# Shaping a nanobody against ribosomal protein uL24

A lone tyrosine stands out among the glycines, threonines and basic residues at this site on uL24, a protein of the bacterial large ribosomal subunit. The binder is a 117-residue nanobody.

Target sequence: MASKNKIVGPKKKTPRKRRVPIIKRGDTVIVTSGKEKGNTGKVLSVNWKQERVVVEGLNMVTKHTKPNPQSQQGGITRLEAPIHYSNIQIYNPTLGRGVRVRLQRTAEGVRQRVCVKTSEVLG

Starting nanobody: EVQLVESGGGLVQPGGSLRLSCVGSGRTLENLSVGWYRQAPGQEPEFLARILNSGNIFYADSVKGRFTISRDLAKSTVYLQMDYLKPEDTAVYYCNARDTRSSRAAWGQGTQVTVSS

All structures and outcomes here are computed predictions, and none has been checked by experiment. Numbering runs sequentially along each chain and follows no antibody scheme.

At the start, the binder's CDR1 and CDR2 loops meet target Tyr91, on a strand. Framework residues Tyr37 and Phe47 meet the neighbouring target loop at Pro93 and Thr94, while CDR3 reaches target Lys37, Gly38 and Leu95 to Arg97. Each round changes the working design, the best nanobody so far, and is judged against it.

## Round 1

What do p.Thr100Ile and p.Arg101Gly do in CDR3?

The pair is predicted to be damaging. Thr100 and Arg101 normally hydrogen-bond to the backbone of target Gly38 and Lys37, respectively. Neither new side chain can make such a bond, but the variant cannot be placed reliably, so its contacts are unknown.

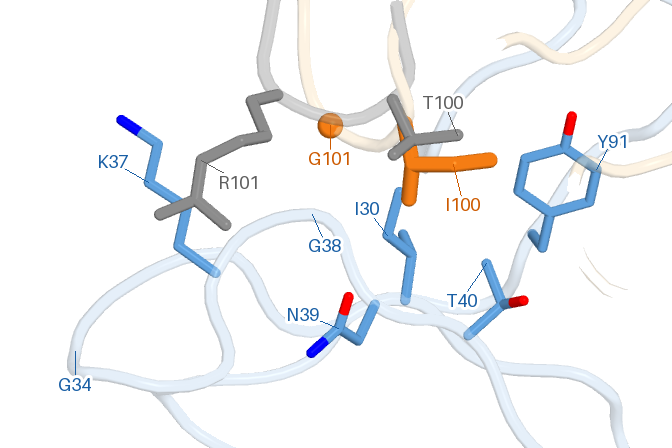
Changes p.Thr100Ile and p.Arg101Gly, overlaid on the earlier pose near target Lys37 and Gly38, with old side chains gray, new ones orange and target residues blue. In every panel, a dashed line is a polar contact in that particular model; the discussion ignores those that don't recur across predictions.

## Round 2

How does p.Leu52Gly in CDR2 fare alongside p.Arg101Tyr in CDR3?

Predicted affinity decreases. Glycine removes the side chain that rests on target Tyr91, and tyrosine replaces the flexible arginine beside target Lys37. Either could matter, and no dependable pose emerges.

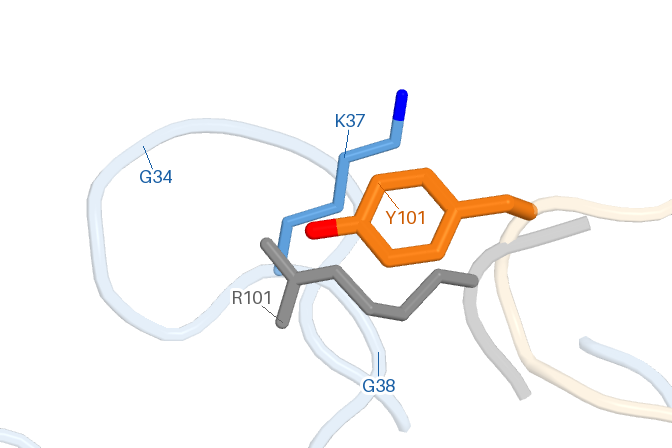
Change p.Arg101Tyr, overlaid on the earlier pose near target Gly34, Lys37 and Gly38.

## Round 3

What follows from p.Ser54Asn in CDR2 and p.Arg98Val in CDR3?

This variant is expected to be a much stronger binder. Where Ser54 only grazes target Thr40, the longer Asn54 hydrogen-bonds to both its backbone and its side chain. Arg98 bonds to the backbone of target Leu95 and Gly96, but also brings a positive charge close to target Arg97. Valine gives up those bonds, removes the like charge and still lies against Gly96.

Added bonding and reduced repulsion may both help, though their shares cannot be separated. Both changes enter the working design.

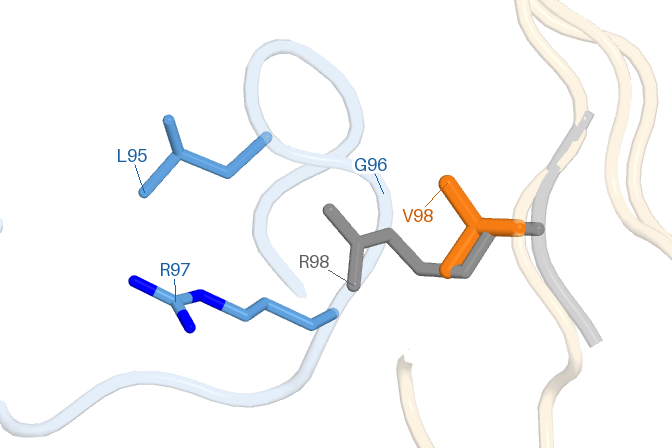
Change p.Arg98Val beside target Leu95, Gly96 and Arg97.

## Round 4

What happens with p.Val98Phe in CDR3?

Predicted affinity decreases sharply. The ring touches target Arg97 as well as Gly96, and binder Thr100 gains contact with target Ile30, but binder Arg101 stops resting against target Lys37. The extra bulk may disturb how CDR3 sits.

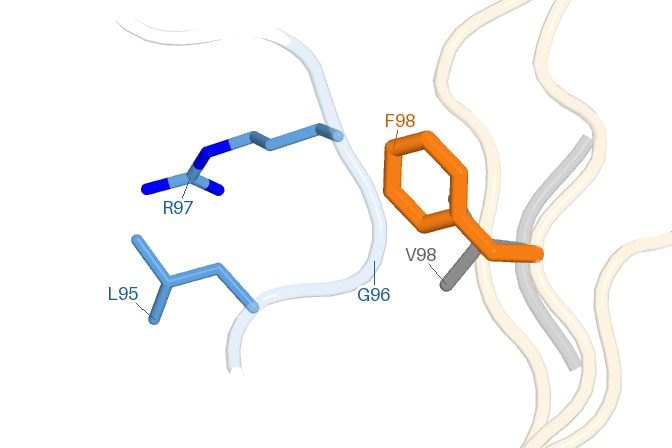
Change p.Val98Phe beside target Leu95, Gly96 and Arg97.

## Round 5

How do p.Phe58Asp in CDR2 and p.Ser103Gln in CDR3 perform together?

They are predicted to be highly damaging. Phe58 covers target Thr28 and Pro93, whereas aspartate keeps only Pro93. Gln103 leans on target Arg97, which serine just brushes, and binder Asn53 gains a bond to the backbone of target Gly38. Losing the ring's nonpolar surface plausibly outweighs these gains.

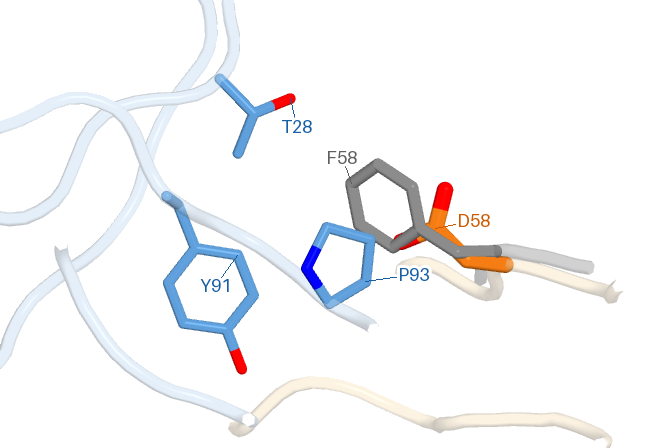
Change p.Phe58Asp near target Thr28, Tyr91 and Pro93.

## Round 6

What is the effect of p.Asn53Ser in CDR2?

It is predicted to be tolerated, with essentially no difference. Asn53 only skims target Gly38, Asn39 and Thr40, and serine makes no lasting contact, so there is probably little to lose. The working design keeps asparagine.

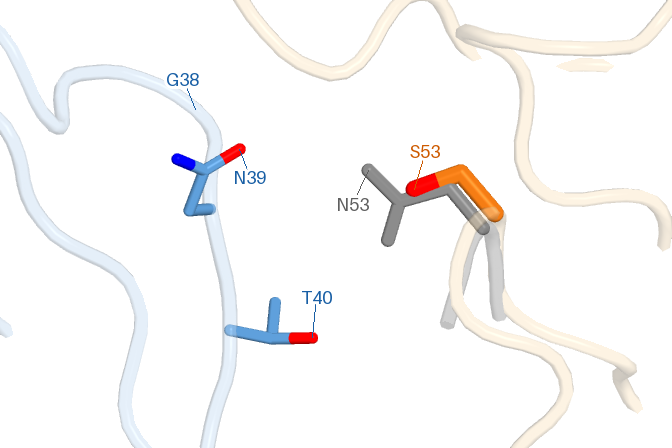
Change p.Asn53Ser near target Gly38, Asn39 and Thr40.

## Round 7

What does p.Ser33Thr do in CDR1?

The result is expected to be a far weaker binder. Ser33 hydrogen-bonds to target Tyr91. Threonine keeps the hydroxyl and adds only a methyl group, yet the complex becomes uncertain. There may be no room for a branched side chain here.

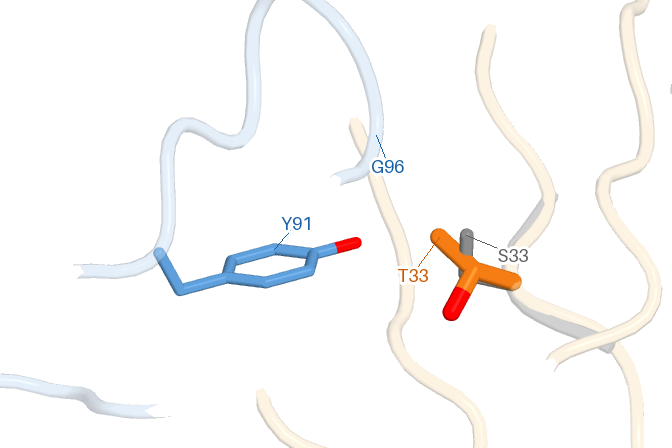
Change p.Ser33Thr, overlaid on the earlier pose near target Tyr91 and Gly96.

## Round 8

What comes of p.Asn53Thr and p.Asn56Ile, both in CDR2?

The combination is predicted to be advantageous. Thr53 has no persistent target contact, but Ile56 settles against target Gly41, where asparagine had no stable partner. Glycine leaves a strand's surface exposed for a nonpolar side chain to cover. Ile56 is thus the likelier contributor, although it is not tested alone. Both changes are carried forward.

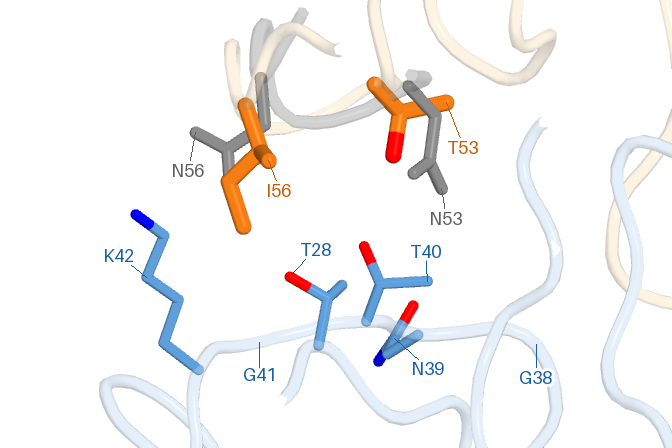
Changes p.Asn53Thr and p.Asn56Ile along target Gly38 to Lys42.

## Round 9

How does the design respond to p.Leu52Asp in CDR2?

Predicted affinity decreases greatly. Leu52 now lies against target Thr40 and Tyr91. Aspartate hydrogen-bonds to Thr40 and still touches Tyr91, but binder Arg50 loses its contact with Tyr91, and binder Ser103 its contact with target Arg97. The new bond probably cannot repay placing a charge where leucine fits.

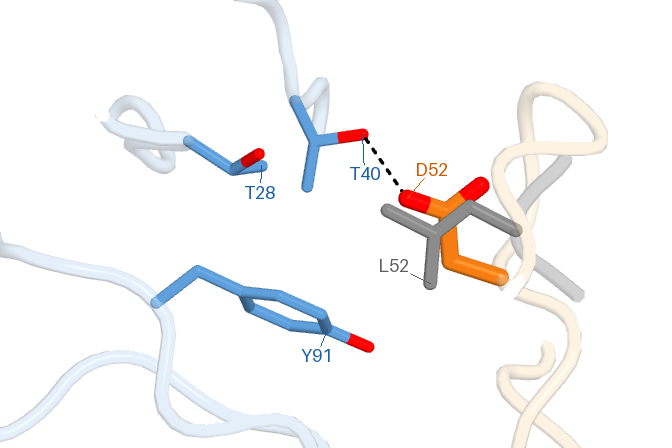
Change p.Leu52Asp near target Thr28, Thr40 and Tyr91.

## Round 10

What about p.Ser33Leu in CDR1 with p.Arg101Thr in CDR3?

This pair is predicted to be severely damaging. Leucine lacks the hydroxyl that bonds to target Tyr91, and threonine lacks arginine's reach toward target Lys37. Crowding at position 33 would agree with round 7, but the binding arrangement is too uncertain to confirm it.

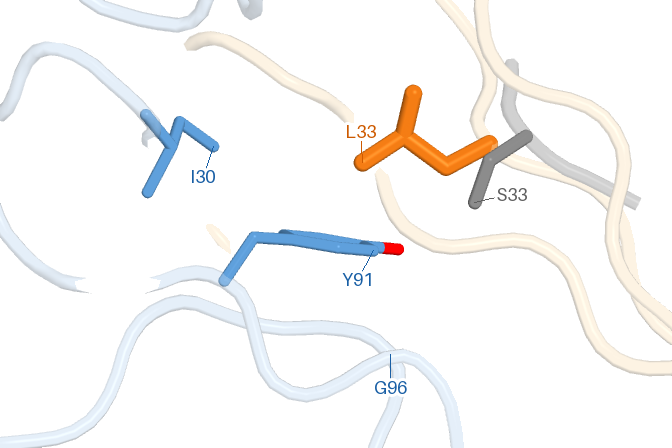
Change p.Ser33Leu near target Ile30, Tyr91 and Gly96.

## Round 11

How do p.Asn54Thr in CDR2 and p.Arg101Trp in CDR3 turn out?

The variant is expected to be a much weaker binder. Thr54 hardly reaches target Thr40, losing asparagine's hydrogen bonds. Trp101 lies against target Lys37 without arginine's bond to its backbone, and the nanobody shifts on the target. Lost bonding at either position could be responsible.

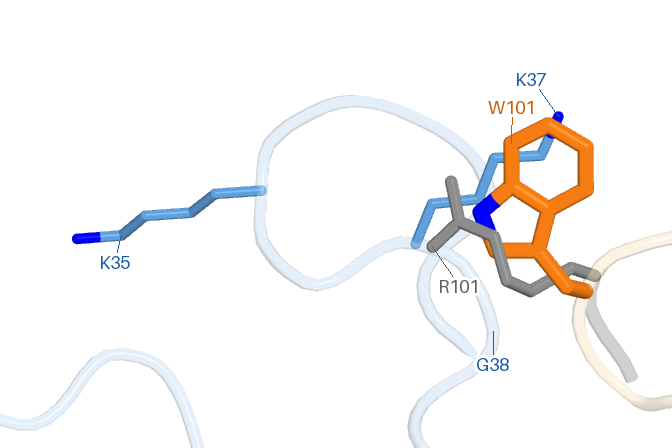
Change p.Arg101Trp near target Lys35, Lys37 and Gly38.

## Round 12

Where does p.Ser103Thr in CDR3 lead?

Predicted affinity stays about level. Both small hydroxyl-bearing residues rest against target Arg97, so the extra methyl seems to add little. Serine remains in the working design.

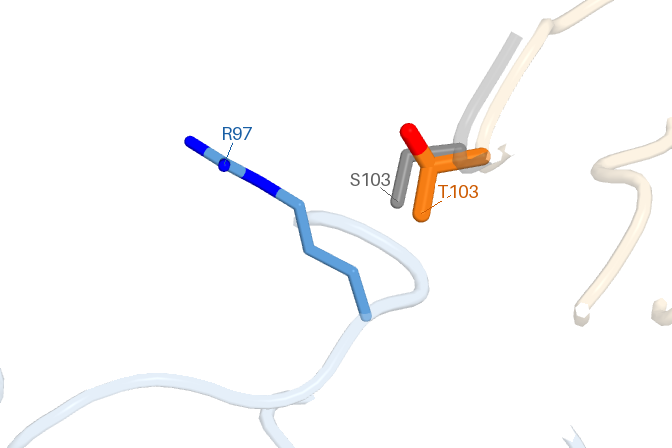
Change p.Ser103Thr beside target Arg97.

## Round 13

What results from p.Ser33Ile in CDR1 and p.Ser103Gly in CDR3?

Predicted affinity decreases steeply. Isoleucine puts a branched, nonpolar group where serine bonds to target Tyr91, while glycine removes the side chain beside target Arg97. The variant has no trustworthy pose, though crowding at position 33 again offers an explanation.

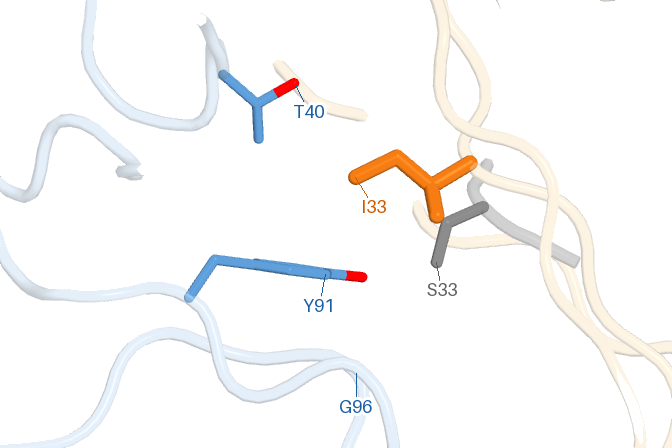
Change p.Ser33Ile near target Thr40, Tyr91 and Gly96.

## Round 14

What do p.Leu52Arg and p.Phe58Leu do in CDR2?

Together they are predicted to be very damaging. Leu52 and Phe58 both flank target Tyr91, with Phe58 also covering target Thr28 and Pro93. A long, charged residue and the loss of the ring could each spoil this fit, but the new placement is unresolved.

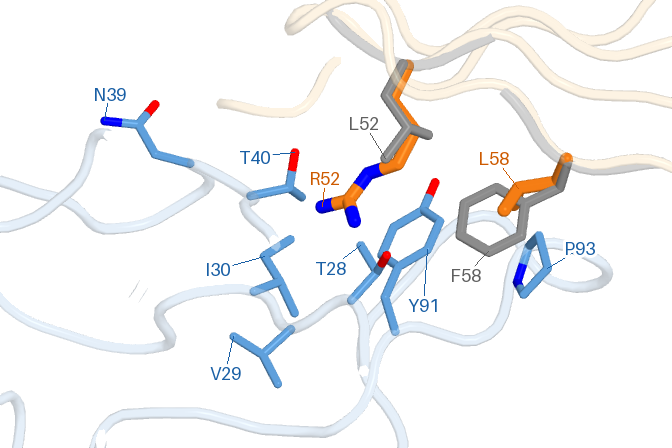
Changes p.Leu52Arg and p.Phe58Leu, overlaid on the earlier pose near target Thr28, Thr40, Tyr91 and Pro93.

## Round 15

How does p.Leu52Phe in CDR2 combine with p.Ser103His in CDR3?

A far weaker binder is expected. Rings replace leucine at target Thr40 and Tyr91, and serine at target Arg97. Phenylalanine stays nonpolar, so size may be the problem, but without a reliable complex neither change can be singled out.

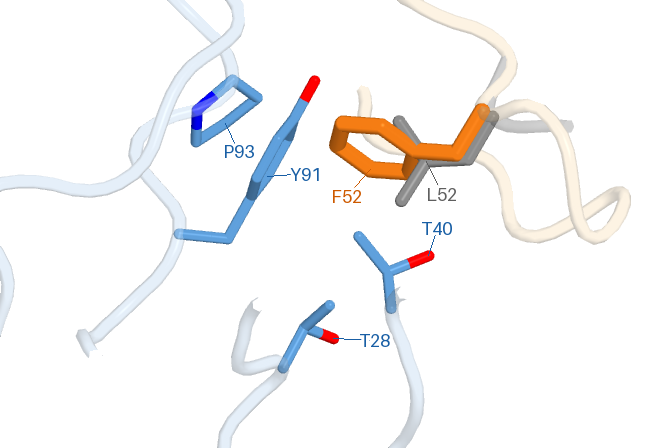
Change p.Leu52Phe, overlaid on the earlier pose near target Thr28, Thr40, Tyr91 and Pro93.

## Round 16

What happens with p.Thr100Gly in CDR3?

Predicted affinity increases. Thr100 touches target Gly38 and bonds to its backbone, whereas glycine only brushes target Ile30 and Gly38. These contacts do not explain the gain, though glycine's flexibility may let the loop sit more comfortably. The change joins the working design.

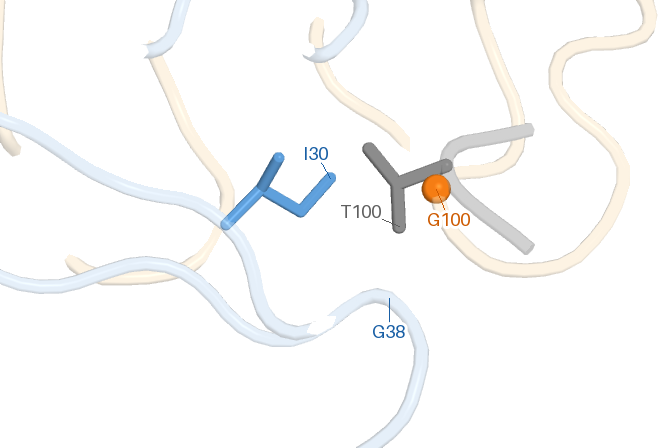
Change p.Thr100Gly near target Ile30 and Gly38.

## Round 17

What follows from p.Ser33Thr in CDR1 with p.Phe58Gln in CDR2?

The pair is predicted to be strongly damaging. Ser33 now only grazes target Tyr91, but threonine may still crowd it. Glutamine substitutes a polar chain for the ring covering target Thr28, Tyr91 and Pro93. The pose is uncertain, and round 7 suggests threonine alone could account for the loss.

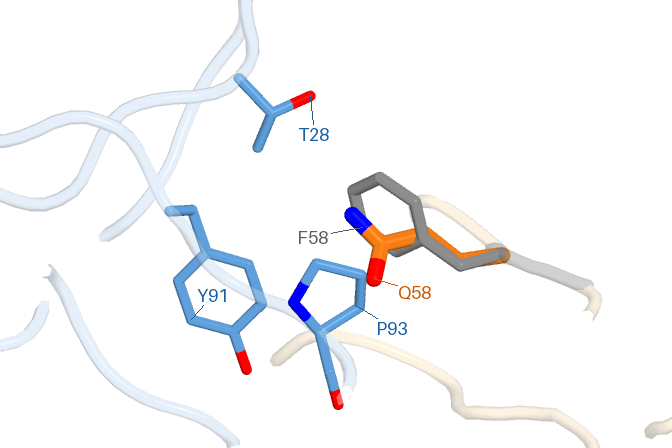
Change p.Phe58Gln, overlaid on the earlier pose near target Thr28, Tyr91 and Pro93.

## Round 18

How does p.Leu52Glu fare in CDR2?

It is expected to give a weaker binder. Glutamate touches and hydrogen-bonds to target Tyr91 but gives up leucine's contact with target Thr40. Binder Arg50 also loses contact with Tyr91, and binder Asn54 loses its bond to the Thr40 side chain. Like aspartate, it seems to gain a bond at its neighbours' expense.

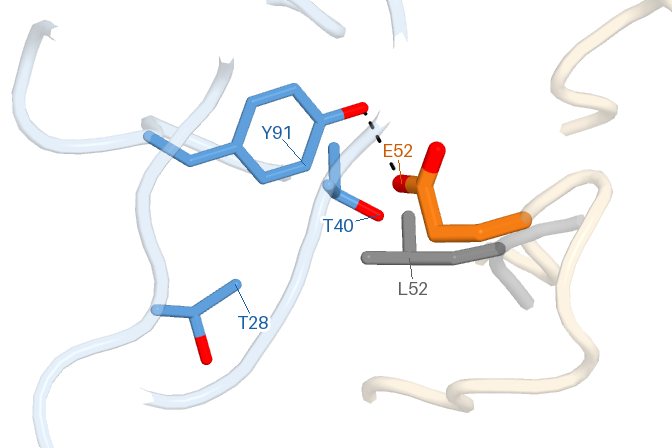
Change p.Leu52Glu near target Thr28, Thr40 and Tyr91.

## Round 19

What is the effect of p.Arg50Tyr and p.Leu52Asn in CDR2?

Predicted affinity decreases by a wide margin. Arg50 stretches across target Tyr91, Pro93 and Gly96 and bonds to the Pro93 backbone, which a rigid ring may be unable to copy. Asparagine also makes position 52 polar. No clear pose emerges to distinguish these effects.

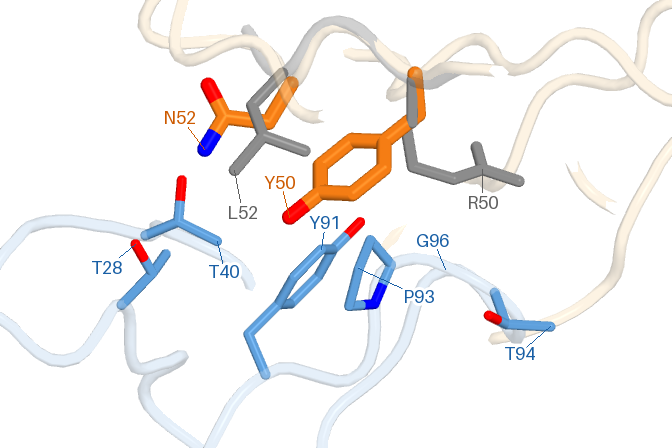
Changes p.Arg50Tyr and p.Leu52Asn, overlaid on the earlier pose near target Thr40, Tyr91, Pro93 and Gly96.

## What this target wants from a binder

The best design comes from round 16 and carries p.Asn53Thr, p.Ser54Asn, p.Asn56Ile, p.Arg98Val and p.Thr100Gly. Its interface is modelled with confidence, and it is expected to be a much stronger binder than the starting nanobody.

Final nanobody: EVQLVESGGGLVQPGGSLRLSCVGSGRTLENLSVGWYRQAPGQEPEFLARILTNGIIFYADSVKGRFTISRDLAKSTVYLQMDYLKPEDTAVYYCNAVDGRSSRAAWGQGTQVTVSS

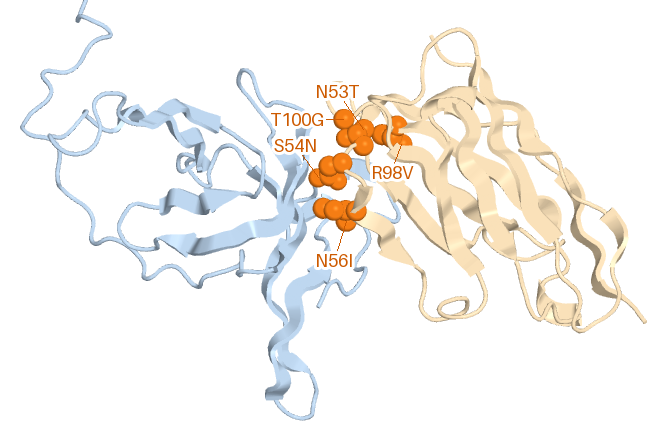
The whole final complex, with the target pale blue, the binder pale orange and side chains that differ from the start as orange spheres.

The predictions favor surrounding target Tyr91 and Pro93 with binder Arg50, Leu52 and Phe58, which supply a long bonding side chain, a medium nonpolar one and an aromatic ring. Framework Tyr37 and Phe47, never varied, hold the adjacent target loop. Along the target strand, the preferred arrangement has Asn54 bonding to Thr40 and nonpolar Ile56 covering Gly41 and Lys42.

In CDR3, the predictions favor compact, uncharged Val98 against target Gly96, glycine at 100, Arg101 reaching the target Lys37 backbone, and serine or threonine at 103 beside target Arg97. Position 53 appears permissive. Support for the choices at 50, 54, 56, 58 and 101 is less direct, since these are only changed in pairs.

The predictions argue against anything larger than serine at binder position 33, acidic residues at 52, and a bulky ring or probably a positive charge at 98. An added contact is a poor bargain when it unsettles those around it.